The target is the glycine cleavage system H protein from Pancrustacea.

Target sequence: MAFKYSDKHEWVKLEGNVGTIGITHYAQDALGDVVFAQLPDVGTVIGSQDECGALESVKAASELFSPVSGKVVEKNSAVEESPGLINQSCYDKGWLFKLELADASELEKLMDEKTYEDFCKTDAH

Starting nanobody, numbered sequentially along the chain: QVQLQESGGGLVQAGGSLRLSCTTSGFTSSIYTVSWFRQAPGEEREFVGAIIASSGITYYADSVKGRFTISRDNAKNTFYLQMNSLKTEDTAVYYCAATPRRSRGSRSPVRPYYWGQGTQVTVSS

Co-folded model of the target and the binder:
């Protein structure tokens, strides 16, 4: 499945009914070297656009939101142990958490890659 | 204008305790996080811990877990770093930093910190 993107700079990759969540290259680049990540615990029920964690660098902080509703089935403990993995591999090894989706139709409201790239070009910092 | 002012630093014997204060003023929107950082001479600035102001959830670097506690006094817009069981390696300039909540409509993936001037903590053996 192709990645879908939120206006909070998160991506979703769906495999079956499980969505993997991370932040985009654009977001990790703006954030800088991540020194701390707080990810949602397994079993947490999260609604679409709910604040569910935080990422910290030496220059900035970012709220972590979920682009889709669901129950957390996995979190990436490697990222909590070594947050720089987000910078090194934000689309692969630096994934954040996985949800069992409550409503797969919510993916229809998210951006495809081209729409997201256009969204980033109009960004006012 | 946004201002953060640390106080409470000083000289303390190893094993002792010290409480730092961070007084905030000038925020027109609610504060999202208050974070503590420290920097020893010749070293990079290090994340110590943070509090999410609305929920009171705190998180800490491994080097200080169990020894340091962050709390808030809502009535006075003051945040505290309680440092117990201090070690000589805790010697550093301590900074508080805060971010406001993201304004509605902002597309930015991050919130830059507003910084205090720092307060020196020296732990003698």
């Amino acid at each position: 499945m192709a990645f879908k993107y939120s206006d909070k700079h998160e991506w979703v990759k769906l495999e079956g009914n499980v969505g993997t969540i991370g932040i985009t290259h654009y977001a990790q680049d703006a954030l800088g070297d991540v020194v701390f990540a707080q990810l949602p615990d397994v079993g947490t029920v999260i609604g679409s656009q709910d604040e569910c964690g935080a990422l910290e660098s030496v220059k900035a902080a970012s709220e972590l939101f979920s682009p889709v509703s669901g129950k957390v089935v996995e979190k990436n403990s490697a990222v909590e142990e070594s947050p720089g993995l987000i910078n090194q591999s934000c689309y692969d090894k630096g994934w954040l958490f996985k949800l069992e989706l409550a409503d797969a139709s919510e993916l229809e409201k998210l951006m495809d890659e081209k729409t997201y790239e256009d969204f980033c070009k109009t960004d006012a910092h | 204008q946004v201002q953060l002012q640390e106080s409470g630093g000083g000289l303390v014997q190893a094993g002792g305790s010290l409480r730092l204060s961070c007084t905030t003023s000038g925020f027109t929107s609610s504060i999202y996080t208050v974070s503590w950082f420290r920097q020893a001479p010749g070293e990079e600035r290090e994340f110590v811990g943070a509090i999410i102001a609305s929920s009171g959830i705190t998180y800490y670097a491994d080097s200080v877990k169990g020894r340091f506690t962050i709390s808030r006094d809502n009535a006075k817009n003051t945040f505290y770093l309680q440092m117990n069981s201090l070690k000589t390696e805790d010697t550093a300039v301590y900074y508080c930093a805060a971010t406001p909540r993201r304004s509605r409509g902002s597309r930015s993936p991050v919130r830059p910190y507003y910084w205090g001037q720092g307060t020196q903590v020296t732990v003698s053996s």

Every structure and binding effect described here is predicted by computation rather than measured.

## Mutant 1: positions 32 and 107

Y32K in CDR1 with R107W in CDR3 is predicted to be strongly deleterious. In the starting design, Tyr32 hydrogen-bonds to target Glu51, while Arg107 engages target His9, Phe119, Thr122 and Asp123. The mutant cannot be placed reliably on the target, so its contacts are unknown. The starting nanobody remains the working design.

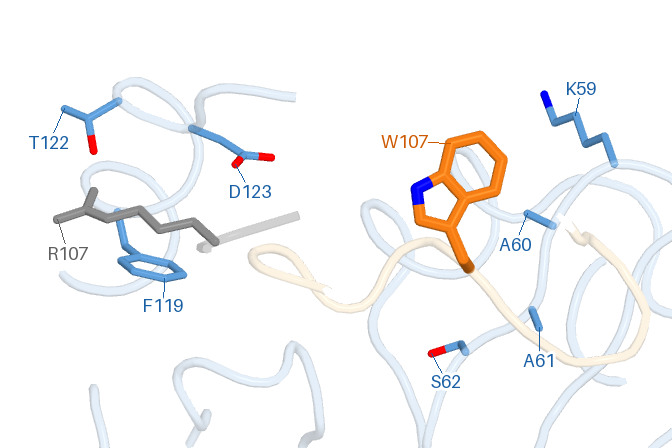
R107W overlaid on the earlier pose near target Phe119, Thr122 and Asp123, with the old side chain gray, the new one orange and target residues blue. Each close-up shows one of several predicted models, with close polar atoms joined by dashes; the discussion ignores those that don't recur across predictions.

## Mutant 2: positions 107 and 110

With R107T and V110M in CDR3, predicted affinity falls sharply, and neither is kept. Val110 normally sits against target Ala30, Leu31 and Ala60. Methionine may be too long for this hydrophobic patch, but no dependable complex emerges to test that idea.

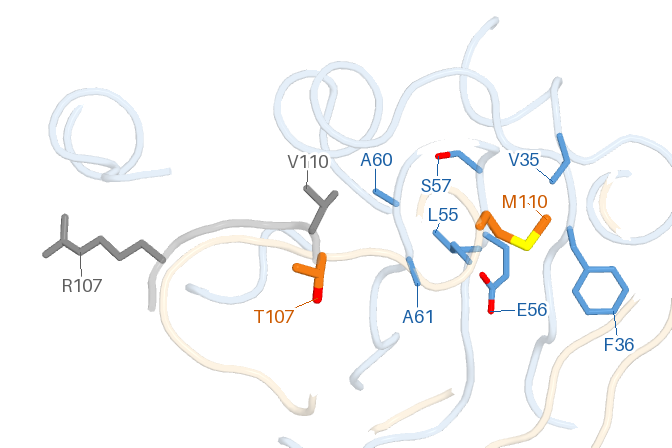
V110M and R107T overlaid on the earlier pose, with target Val35, Phe36 and Ala60.

## Mutant 3: positions 52 and 112

I52N in CDR2 with P112F in CDR3 is predicted to be beneficial. Pro112 only grazes target Lys59 and Ala60, whereas Phe112 rests against both, plausibly covering their nonpolar carbons. Ile52 has no stable partner, and Asn52 merely brushes target Glu51. The ring is the likelier contributor, though its effect is not isolated. Both mutations enter the working design.

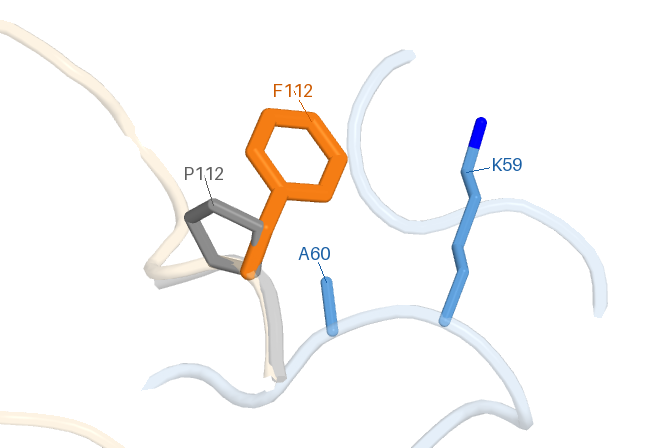
P112F beside target Lys59 and Ala60.

## Mutant 4: positions 32 and 101

Y32R with R101K in CDR3 is predicted to be neutral and is not adopted. Arg32 replaces tyrosine's hydrogen bond with salt bridges to target Glu51 and Glu63. However, Lys101 loses arginine's bridge to Glu51, and binder Pro109 leaves target Ala30. The gains and losses may cancel.

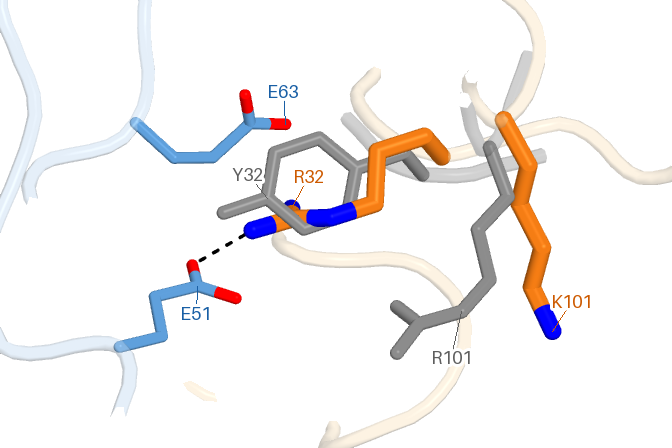
Y32R and R101K with target Glu51 and Glu63.

## Mutant 5: positions 50 and 112

The mutant carrying A50R in CDR2 and F112E is predicted to bind worse and is dropped. Unlike the small alanine, Arg50 forms a salt bridge with target Glu56 and a hydrogen bond to the Ser57 backbone. These apparently fail to offset losses: Glu112 scarcely reaches target Lys59 and Ala60, and binder Phe47 separates from target Phe36 and Glu56.

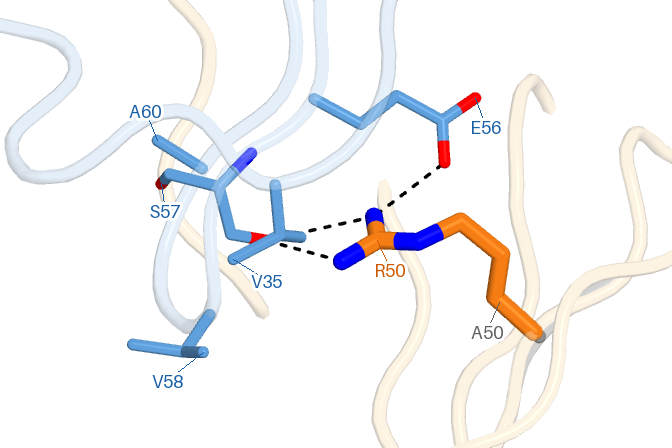
A50R near target Glu56 and Ser57, with the old binder overlaid on the new pose.

## Mutant 6: positions 32 and 108

Y32R with S108Y in CDR3 leaves predicted affinity about level. Arg32 again bridges to target Glu51 and Glu63, and Tyr108 lies against target Tyr26 and Ala30, where serine only skims His9 and Asp123. The contacts do not explain the lack of gain. The working design is unchanged.

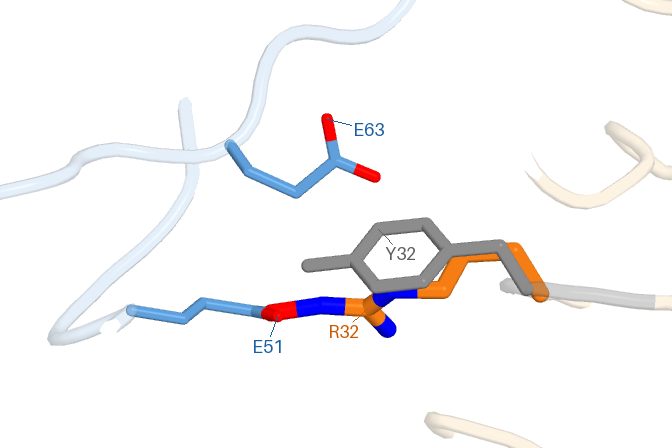
Y32R with target Glu51 and Glu63.

## Mutant 7: positions 33 and 101

T33N in CDR1 with R101I is predicted to be neutral, and neither is retained. Asn33, like threonine, hardly engages target Glu56. Ile101 gives up the salt bridge to target Glu51, suggesting that it is dispensable, although new packing of binder Trp115 against target Val58 may compensate.

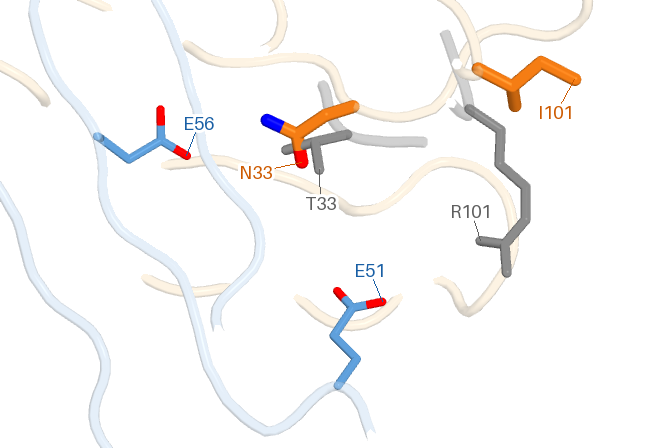
T33N and R101I with target Glu51 and Glu56.

## Mutant 8: positions 107 and 112

Predicted affinity falls with R107T and F112W, so both are discarded. Thr107 keeps the backbone hydrogen bond to target His9 and the contact with Phe119, and now hydrogen-bonds to Asp123. Trp112 covers the same target residues as phenylalanine. Such similar contacts leave the decline unexplained.

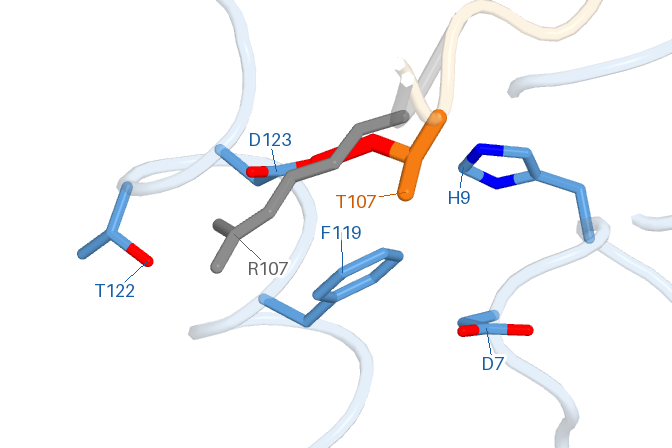
R107T with target His9, Phe119 and Asp123.

## Mutant 9: positions 59 and 109

Y59F in CDR2 with P109G in CDR3 is predicted to bind far worse and is rejected. No reliable complex is obtained. Phenylalanine lacks the hydroxyl with which Tyr59 can bond to target Glu56. Glycine removes the proline ring that lies against target His9, Tyr26, Ala27 and Ala30, and may loosen the loop. Either could be responsible.

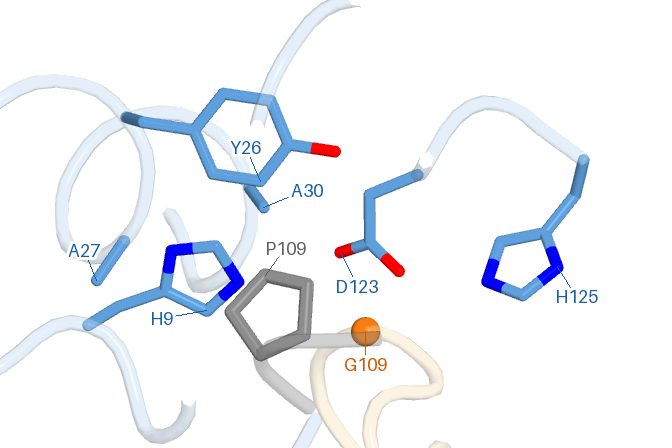
P109G with target His9, Tyr26, Ala27 and Ala30.

## Mutant 10: positions 107 and 113

R107W and Y113D, both in CDR3, lower predicted affinity steeply and are not kept. Tyr113 normally hydrogen-bonds to target Glu56 and lies along Val58 to Ala61. Aspartate would remove that ring and bring negative charge near Glu56, although the mutant's placement is uncertain and Trp107 may contribute.

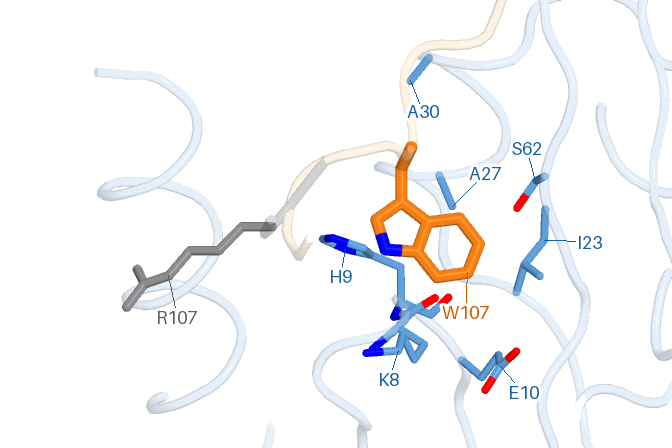
R107W overlaid on the earlier pose, with target Lys8, His9 and Glu10.

## Mutant 11: positions 108 and 109

S108I with P109T is predicted to be deleterious, and the working design stands. Position 108 stays peripheral. Thr109 gains a hydrogen bond to target His9 but loses proline's contacts with helical Tyr26, Ala27 and Ala30, while binder Arg107 loses its backbone bond to His9. Proline probably seats this loop better.

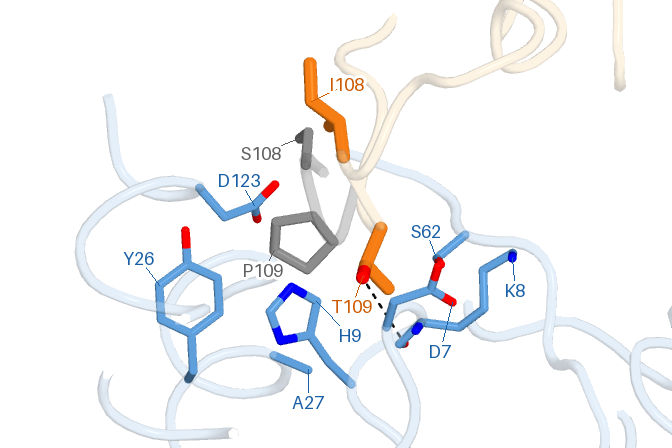
P109T and S108I with target His9, Tyr26, Ala27 and Asp123.

## Mutant 12: positions 107 and 110

R107K with V110I makes little difference to predicted affinity and is not carried forward. Lys107 loses arginine's partners and only brushes target Asp7 and Lys8. Ile110 retains target Leu31 but not Ala30 or Ala60. Binder Pro109 shifts toward target Lys8 and Glu63, which may offset these losses.

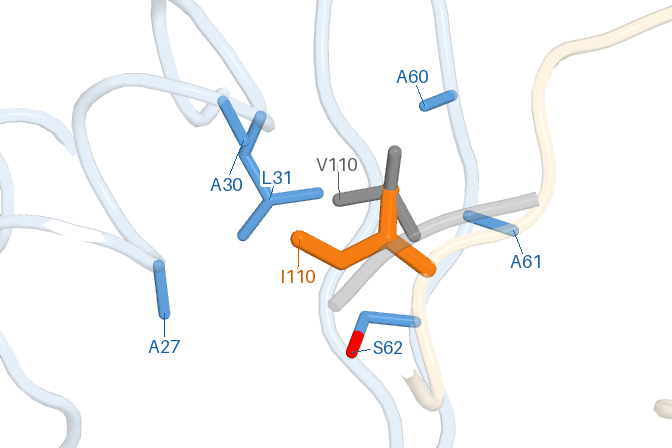
V110I with target Ala30, Leu31 and Ala60.

## Mutant 13: positions 52 and 59

With N52H and Y59R, the nanobody is predicted to bind worse, and both are dropped. His52, like asparagine, makes marginal contact with target Glu51. Arg59 still meets target Phe36 and Gln38 but loses Ala54 and Glu56, including the hydrogen bond. Tyrosine's shape may matter more here than complementary charge.

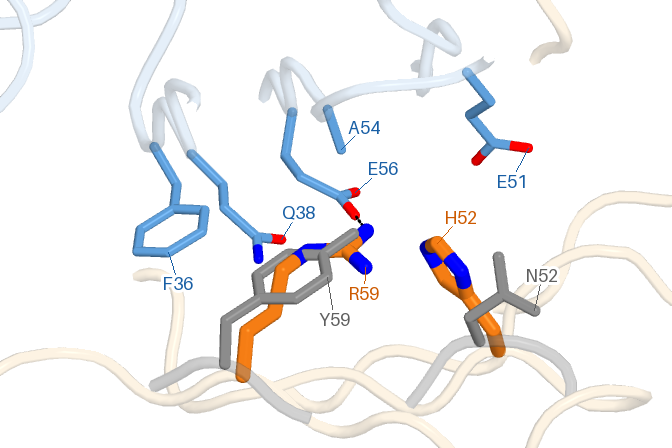
Y59R and N52H with target Phe36, Gln38, Glu51 and Glu56.

## Mutant 14: positions 35 and 112

S35T in CDR1 with F112Q reduces predicted affinity and is set aside. Serine and threonine both sit at the fringe of target Glu56. Gln112 largely releases target Lys59 and Ala60, and binder Phe47 loses target Glu56, so diminished aromatic packing is a plausible cause.

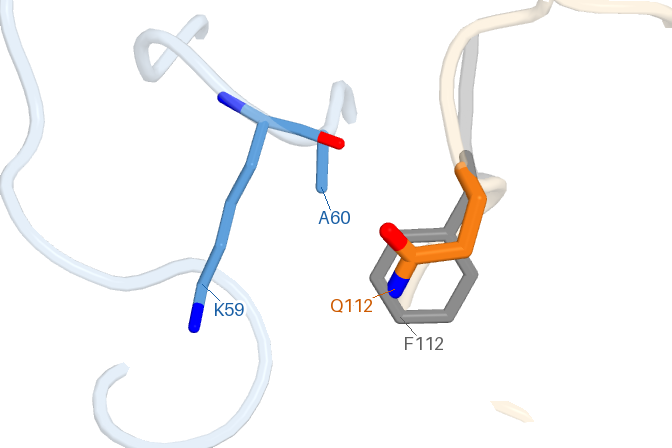
F112Q beside target Lys59 and Ala60.

## Mutant 15: positions 52 and 112

The reversion N52I with F112E is predicted to be deleterious and is not adopted. Ile52 loses only a faint contact with target Glu51. Glu112 again gives up close packing without forming a salt bridge to target Lys59, suggesting that this lysine serves position 112 mainly as a nonpolar surface.

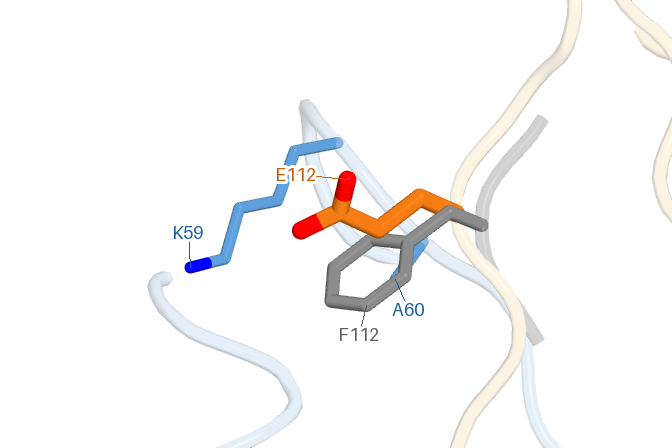
F112E beside target Lys59 and Ala60.

## Mutant 16: positions 59 and 113

Predicted affinity falls sharply with Y59S and Y113D, and neither is kept. Both original tyrosines hydrogen-bond to target Glu56 and cover the neighbouring surface. Small polar replacements probably strip away this packing, though no trustworthy complex is available to confirm it.

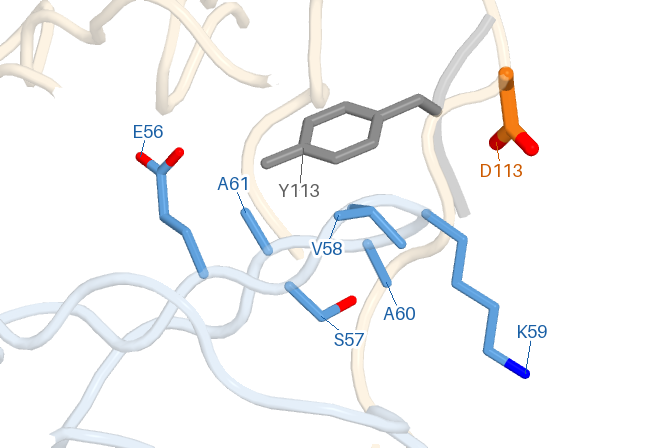
Y113D with target Glu56 through Ala61.

## Mutant 17: positions 52 and 113

N52R with Y113H is predicted to bind better and becomes the working design. Arg52 reaches beyond asparagine to contact target Gly53 and hydrogen-bond to its backbone. His113 loses target Ala61 but preserves tyrosine's bonds to Glu56 and Lys59 and its packing along Val58 to Ala60. Binder Trp115 also meets target Val58. The gain cannot be assigned to either mutation alone.

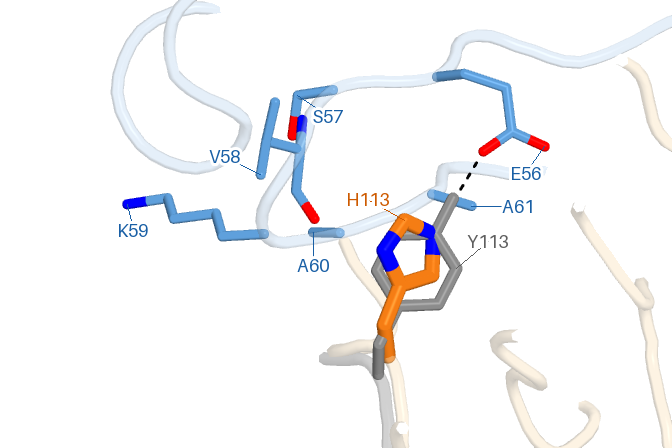
Y113H with target Glu56 through Ala61.

## Mutant 18: positions 33 and 99

With T33K in CDR1 and T99V in CDR3, predicted affinity rises, and both join the working design. Lys33 forms a salt bridge with target Glu56, which threonine and asparagine scarcely reach, so length and charge plausibly help. Val99 loses a slight contact with target Ala61. Binder Arg52 leaves target Gly53, while framework Phe37, Arg45 and Trp115 gain contacts with the target's Ser57–Val58 loop.

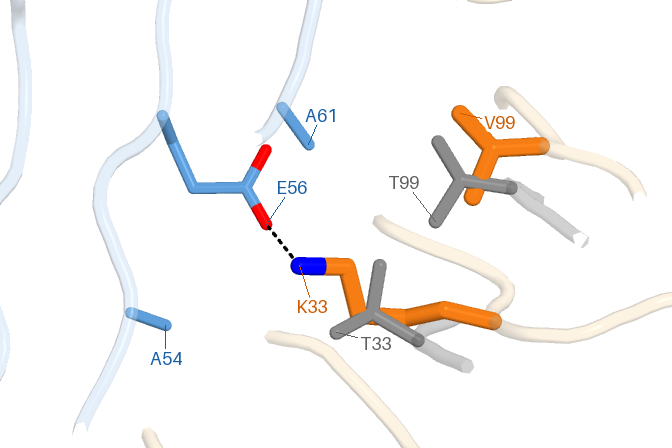
T33K and T99V with target Ala54, Glu56 and Ala61.

## What the predictions favor

Mutant 18 is the best design overall and is predicted to bind far better than the start, with a confidently modelled interface. It carries T33K, I52R, T99V, P112F and Y113H.

Final sequence: QVQLQESGGGLVQAGGSLRLSCTTSGFTSSIYKVSWFRQAPGEEREFVGAIRASSGITYYADSVKGRFTISRDNAKNTFYLQMNSLKTEDTAVYYCAAVPRRSRGSRSPVRFHYWGQGTQVTVSS

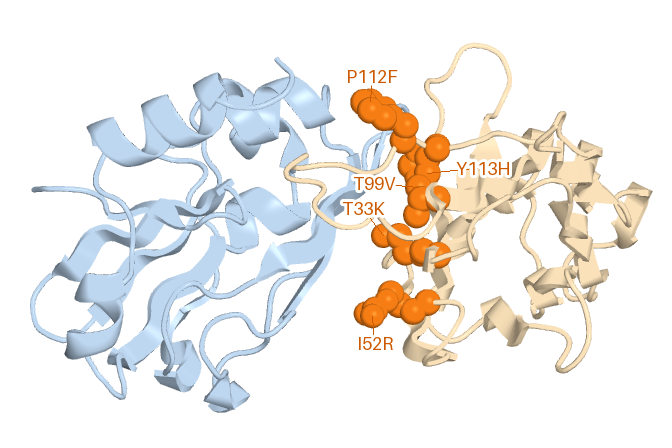
The final complex, with the target pale blue, the binder pale orange and side chains that differ from the start as orange spheres.

The predictions favor well-placed positive charges and hydrogen-bond donors facing the target's glutamates. Binder Lys33, Ser35, Tyr59 and His113 surround target Glu56, while binder Tyr32, Arg52, Arg102 and Arg111 engage target Glu51 or Glu63. Added salt bridges do not guarantee a gain, as the Arg32 and Arg50 mutants show.

They also favor rings against the target's strands and loop: binder Phe47 and Tyr59 at target Phe36, and binder Phe112 with histidine or tyrosine at 113 along target Lys59 and Ala60. Compact, nonpolar Pro109 and Val110 suit the target helix spanning Tyr26 to Leu31, with binder Arg107 extending the interface to target Phe119.

The substitutions to avoid appear to be glutamate or glutamine at 112, aspartate at 113, tryptophan or threonine at 107, and replacements of Tyr59 or Pro109. Because every mutant changes a pair of residues, these preferences for single positions remain inferences.